Notebook: a three-helix minibinder against a Campylobacterales plasmid stabilization protein

Target, plasmid stabilization protein: MLDKIVRSSEFKDNLSKILLYIAKDSKNRANSFKNSLKKELDELTFMPLKYRQSIYFNQENIRDFIFKGYCIPYVIDEINERVILLDIIKWEKR
Starting binder, 87 residues: SKRSYIKFFLSILKSIKNPRAYRFIKTFLYLLYSDGAISESSYKKMLKIIKENPDNYEKMKKKLIEFLEELLEEVEEEEEEEEEEEE

Here is the predicted structure of the unmutated complex.
Amino acid sequence: MLDKIVRSSEFKDNLSKILLYIAKDSKNRANSFKNSLKKELDELTFMPLKYRQSIYFNQENIRDFIFKGYCIPYVIDEINERVILLDIIKWEKR
Amino acid sequence: SKRSYIKFFLSILKSIKNPRAYRFIKTFLYLLYSDGAISESSYKKMLKIIKENPDNYEKMKKKLIEFLEELLEEVEEEEEEEEEEEE
Repeated sequence: MLDKIVRSSEFKDNLSKILLYIAKDSKNRANSFKNSLKKELDELTFMPLKYRQSIYFNQENIRDFIFKGYCIPYVIDEINERVILLDIIKWEKR
Repeated sequence: SKRSYIKFFLSILKSIKNPRAYRFIKTFLYLLYSDGAISESSYKKMLKIIKENPDNYEKMKKKLIEFLEELLEEVEEEEEEEEEEEE
């Protein structure tokens, strides 16, 4: 079992922008988005292979988590027993 | 270890199958630096390679791999010398 989740600066910055975008319409929806995302991400330490292999890399240890129209590529770092969130980006339909 | 991290980044670069993946390379580079696997000087040099090759991803990848392979050789030599001098 992995010990922790590391959030890259790119992930933190883009999540903040997404939350601000949502909050313009509804602060409650932004909080709900944030809380639901955190809950799903925390499960990755137990089930790191839960989501499909990334479309970006030919490696089993890089996965794509699709959440509410966003893609969160993440790395399973067995060396340091952690999950690394690379970014959160708008998932483009195709 | 430094060696393990450098090998990990090399495998990441060699496994790219979608040009959109190049947007994530700076994140991996920062992880190497923040975890202590590479010096600030090496980090800045590789970051410059990324910035100087924004539209030629294959050239950027080749230069990064070449830099990391040379760095790996230096790290392996350094670790061997430290083991010989430890006592």

The site on the target combined an oily center with a polar rim. F57, I62, V75, I84 and L86 supplied most of the greasy surface, while E10, D77, R82 and D87 brought charge, and Y56, N58, Q59 and N80 lay in loops. The starting binder covered it with helix 1, helix 2 and the loop between them. On helix 1, F8 rested against target V75 and I12 against F57 and I62; on helix 2, F28 met F57, V75 and L86. Every structure and every verdict on binding here came from computation, and nothing was measured at the bench. Each variant was compared with the template, meaning the best design so far.

The first variant carried the mutation F24Y. F24, on helix 2 of the binder, lay against target Y56, F57, P73, L86 and D87. The change was predicted to be beneficial, and F24Y entered the template. Y24 kept its contact with F57 and L86 and added a hydrogen bond to D87. Tyrosine probably suited this spot because it kept an aromatic ring for the oily residues and offered a hydroxyl to the acid beside them.

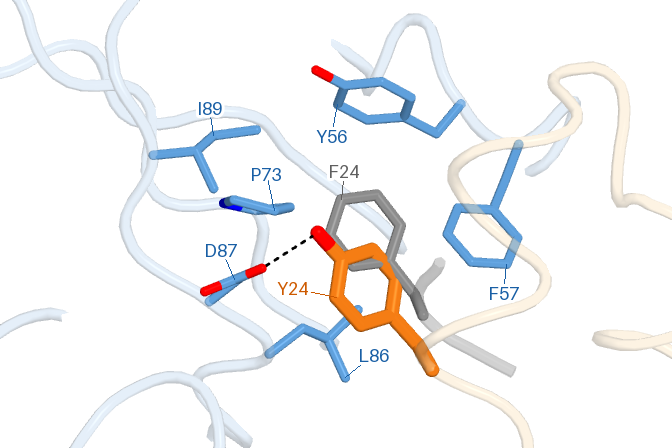
Close-up of F24Y, with the old side chain in gray, the new one in orange and target residues, including F57, L86 and D87, in blue. Each close-up shows one of several predicted models, with close polar atoms joined by dashes; the description keeps to bonds found in a majority of the models.

The next variant combined S11A, I16A and R20K. In the template, S11 hydrogen-bonded to target Q59, I16 sat against F57, and R20 lay along Y56 and I89. The calculation strongly disfavored the trio, and the template stayed as it was. The binder could no longer be placed reliably on the site, so there were no new contacts to read. Losing a polar group and much of an oily side chain together may have been too costly, but the three effects cannot be separated.

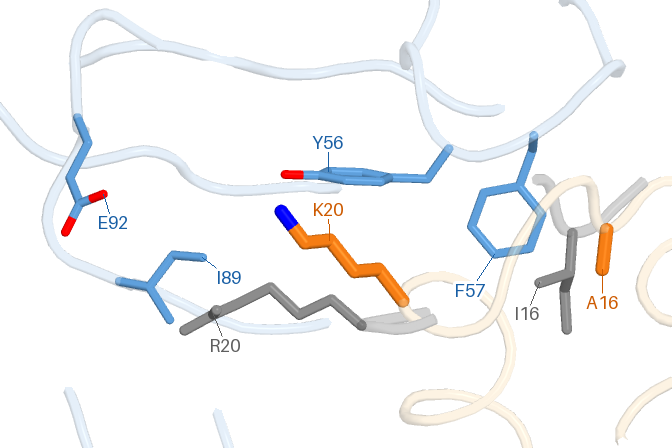
Close-up of I16A and R20K, with target Y56, F57, I89 and E92.

S4E was tried alone. S4, near the start of helix 1, made only slight contact with target I79. The mutation was predicted to be neutral and was not carried forward. E4 touched I79 just as lightly, which fits the lack of effect.

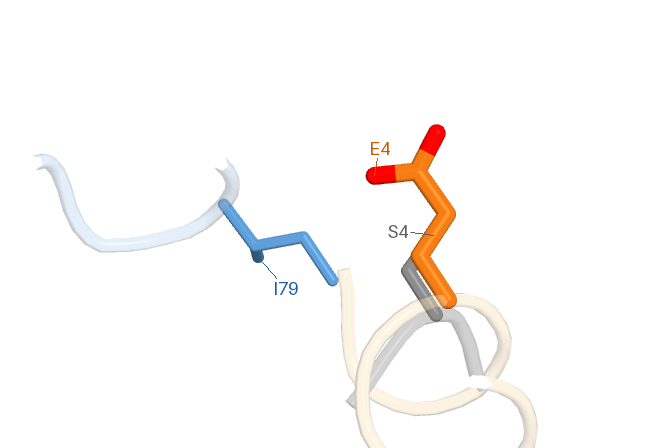
Close-up of S4E, with target I79.

L31A shortened a helix 2 side chain that lay against target I84. It was predicted to be harmful, and the template kept L31. A31 lost I84 and only grazed R82. The likely reason is size: alanine is too small to replace leucine's oily contact.

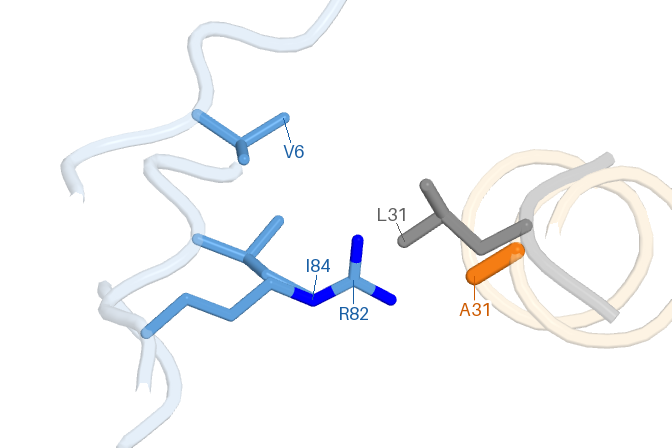
Close-up of L31A, with target V6, R82 and I84.

Another variant joined S4E, D35S and K44E. S4 again had its faint contact with I79, D35 on helix 2 formed a salt bridge with target R82, and K44 on helix 3 had no lasting contact with the target. Predicted affinity was essentially unchanged, and none of the three was kept. S35 lost the salt bridge and only brushed N80 and R82, while R20 gained a salt bridge with target E92. That gain may have offset the loss, though the combination does not prove it.

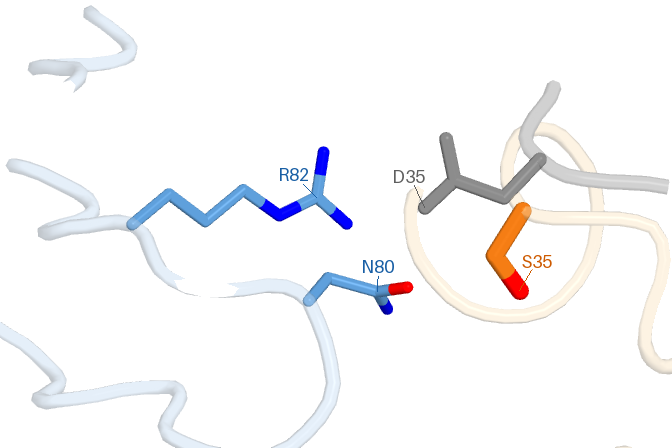
Close-up of D35S, with target N80 and R82.

Y5W replaced a helix 1 tyrosine that hydrogen-bonded to target D77 and R82 and lay against D77 and I79. The calculation disfavored it, so Y5 stayed. W5 made only loose contact with D77, I79, N80 and R82, and the hydrogen bonds were gone. Tryptophan's bulk probably did not fit here as tyrosine had.

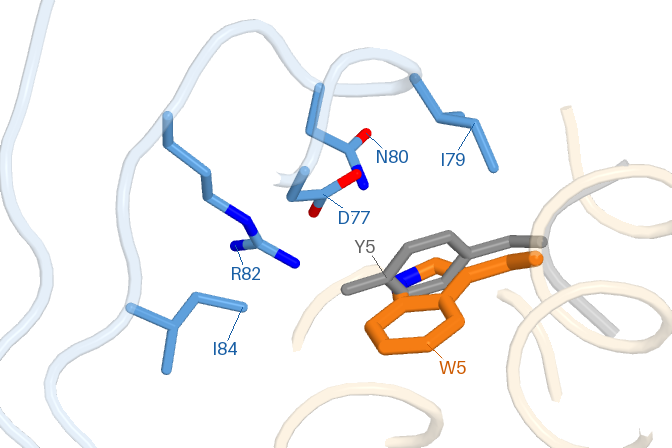
Close-up of Y5W, with target D77, I79, N80, R82 and I84.

F8L changed a central helix 1 residue that touched target V75, D77 and I79. Predicted affinity decreased, and the template was unchanged. L8 held on to I79 but lost V75 and D77. Leucine is oily too, so the missing aromatic ring, with its broader surface, is the likelier cause.

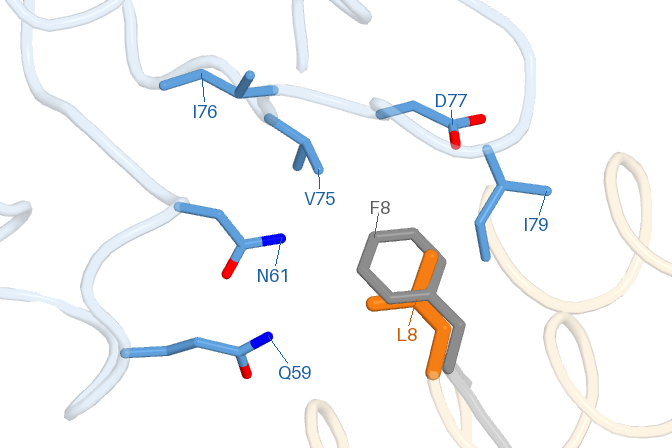
Close-up of F8L, with target residues including V75, D77 and I79.

F28H altered the helix 2 phenylalanine that sat among target F57, V75 and L86. It was predicted to be strongly deleterious, and F28 was retained. The binder no longer had a dependable position on the site, so H28 has no contacts to report. Histidine is also a ring, but a more polar one, and probably a poor match for such oily surroundings.

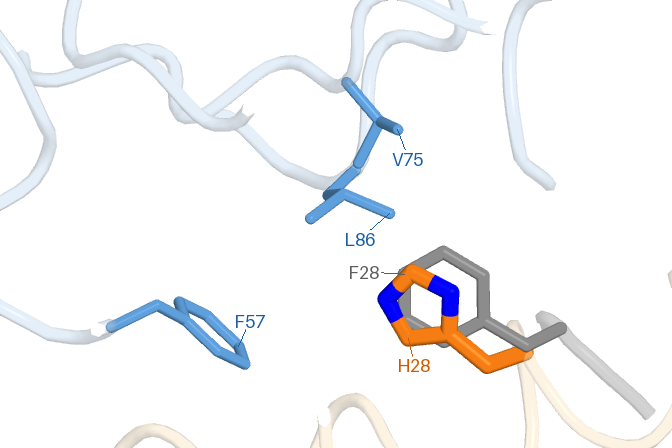
Close-up of F28H, with target F57, V75 and L86.

S15F placed a large aromatic side chain near the end of helix 1. S15 had paired with target N58 backbone to backbone, rested against N58, and hydrogen-bonded to Q59. The mutation was predicted to be harmful and was dropped. F15 merely skimmed Q59, and the N58 contacts disappeared. The ring was probably too bulky for a place where serine had sat close to the loop.

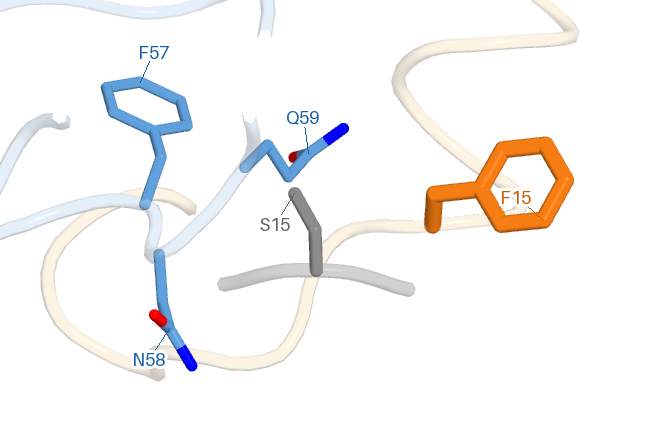
Close-up of S15F, with target F57, N58 and Q59.

R20K, R23A and Y24H were then made together on helix 2. R20 lay along target Y56 and I89, R23 lightly touched E10 and D87, and Y24 met F57, L86 and D87 and hydrogen-bonded to D87. The calculation strongly disfavored the set, and the template stood. With no trustworthy placement of the binder, the new side chains could not be assigned contacts. The set disturbed charged and aromatic groups at once, so no single mutation can be blamed.

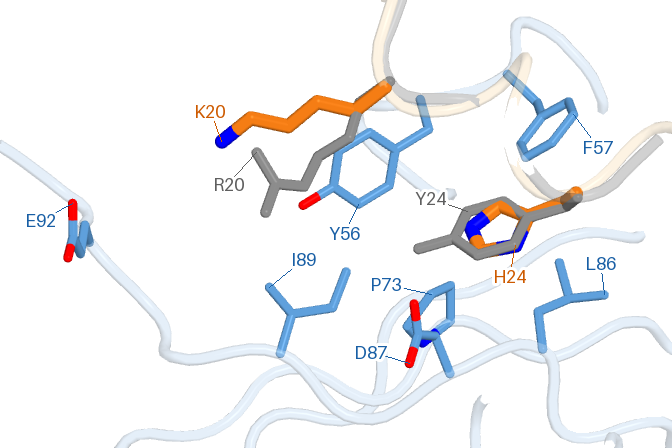
Close-up of R20K and Y24H, with target residues including Y56, F57, L86, D87 and I89.

A21S was a much smaller change. A21, on helix 2, rested against target Y56 and F57. Even so, it was predicted to be deleterious, and alanine was kept. S21 still met both aromatic residues, and its side chain gained a hydrogen bond to the backbone of Y56. The local contacts therefore do not explain the loss; one possibility is that a polar hydroxyl is less at home between two aromatic neighbors.

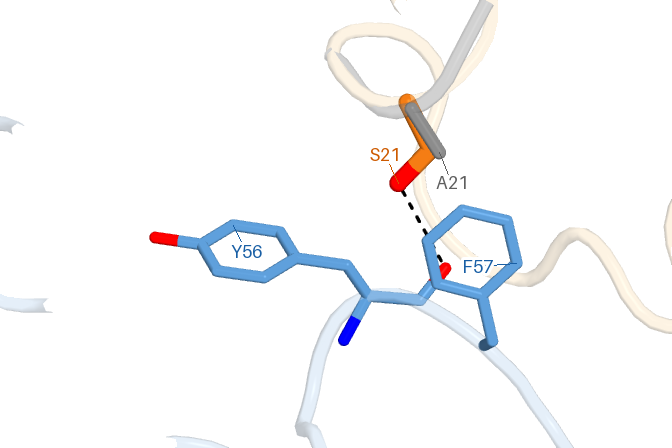
Close-up of A21S, with target Y56 and F57.

N18R fell in the loop between helices 1 and 2. N18 paired backbone to backbone with target Y56 and lay against that residue. The mutation was predicted to be helpful and joined F24Y in the template. R18 covered both I55 and Y56, although the backbone hydrogen bond was no longer seen. Arginine's longer side chain probably made up for that by reaching more of the loop.

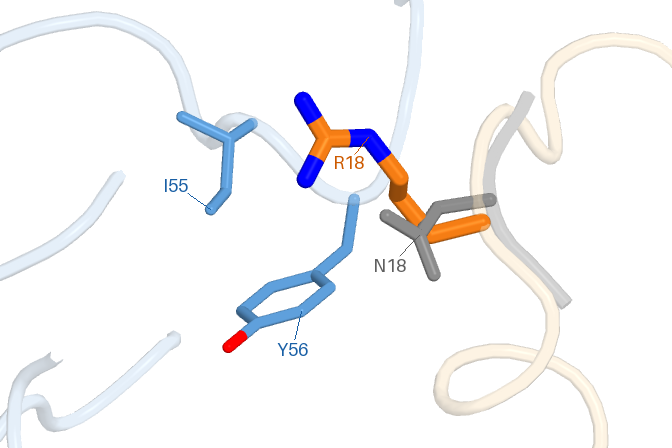
Close-up of N18R, with target I55 and Y56.

S34D added a negative charge to helix 2 at a position with no lasting target contact. It was predicted to be harmless but no improvement, so S34 remained. D34 found no partner on the target either, which suits a neutral result. Elsewhere, binder R18 now sat near target R94, a pairing of like charges.

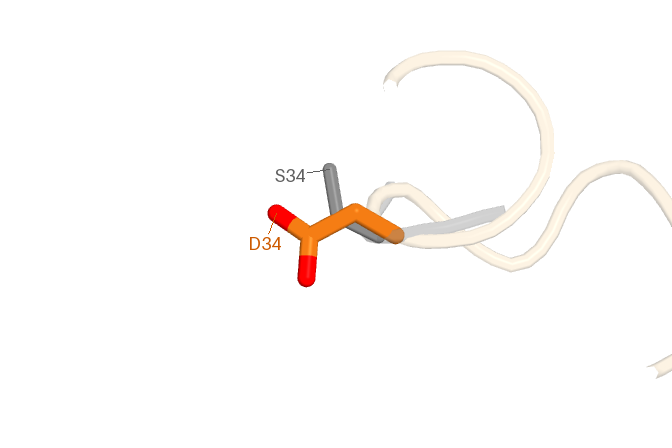
Close-up of S34D, with no target residue near enough to be drawn.

K26R exchanged one positively charged residue for another on helix 2, where K26 had no lasting contact with the target. Predicted affinity stayed about level, and the mutation was not adopted. R26 made no lasting contact either, so little was expected to change.

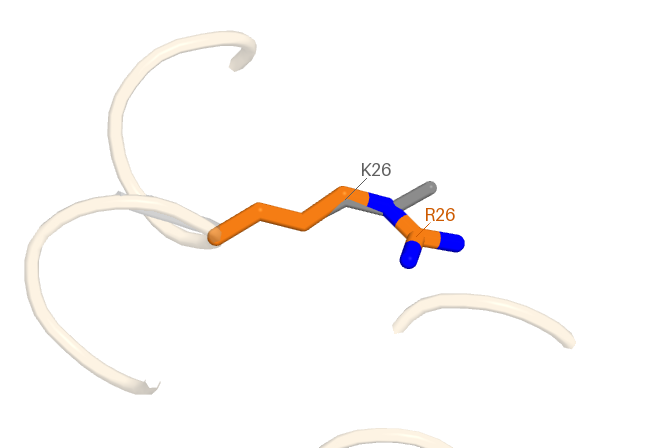
Close-up of K26R, with no target residue near enough to be drawn.

S15H returned to the end of helix 1. In the current template, S15 paired backbone to backbone with target N58 and rested against it. The calculation disfavored histidine, and serine stayed. H15 preserved both N58 contacts and added Q59, so lost contact at this position is not the explanation. As with phenylalanine, a ring much larger than serine may simply have been hard to accommodate.

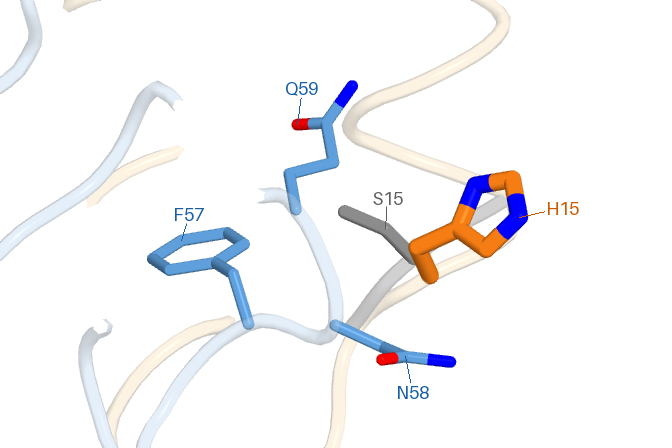
Close-up of S15H, with target F57, N58 and Q59.

One more variant combined S4E, Y5S and L13I, all on helix 1. S4 lightly touched target I79; Y5 hydrogen-bonded to D77 and R82 and lay against D77 and I79; L13 had no lasting target contact. Together they were predicted to be beneficial, and all three entered the template. E4 now rested more firmly against I79, S5 only grazed I79 and N80, and I13 still lacked a partner. The contacts do not account for the gain, since Y5 gave up its hydrogen bonds. S4E had been neutral alone in an earlier template, but Y5S and L13I were never tested separately.

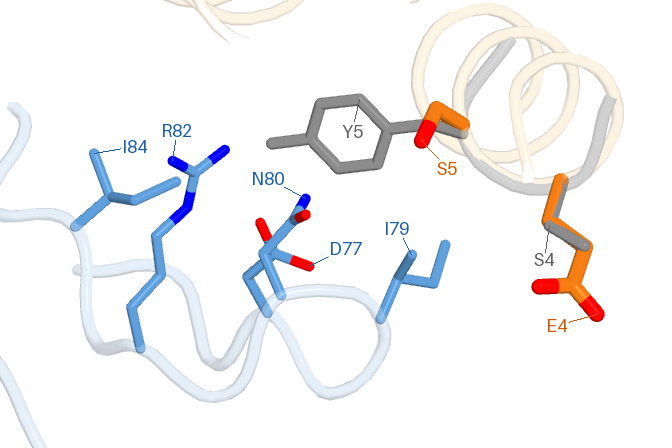
Close-up of S4E and Y5S, with target D77, I79, N80, R82 and I84.

That template was the best design overall, carrying S4E, Y5S, L13I, N18R and F24Y, and it was predicted to bind far better than the starting binder.
Final binder: SKRESIKFFLSIIKSIKRPRAYRYIKTFLYLLYSDGAISESSYKKMLKIIKENPDNYEKMKKKLIEFLEELLEEVEEEEEEEEEEEE

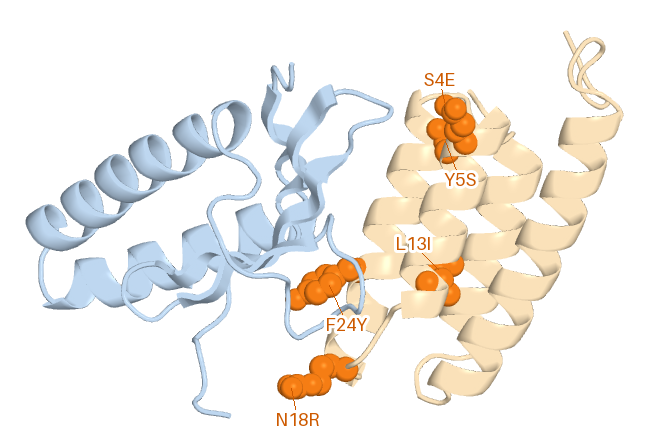
The whole final complex, with the target in pale blue, the binder in pale orange and the side chains that differ from the start as orange spheres.

Taken together, the predictions favored a binder that filled the oily center with F8, F28 and L31. F8 and F28 called for phenylalanine, since neither leucine at 8 nor histidine at 28 served, and L31 needed more bulk than alanine. Position 24 favored an aromatic ring with a hydroxyl, able to meet F57 and L86 while bonding to D87. Beside the Y56 to Q59 loop, small residues were preferred at 15 and 21, and a long arginine at 18. Position 5 remains less certain: tryptophan was disfavored, while serine appeared only in a favorable combination. The D35 salt bridge with R82 looked dispensable in the one mixed variant that removed it. I16 and R20 were changed only within groups that failed badly, so keeping them is prudent rather than proven. What to avoid, on these predictions, is trimming or polarizing the oily center, crowding S15 with a ring, and expecting an added hydrogen bond to guarantee a gain, as A21S showed.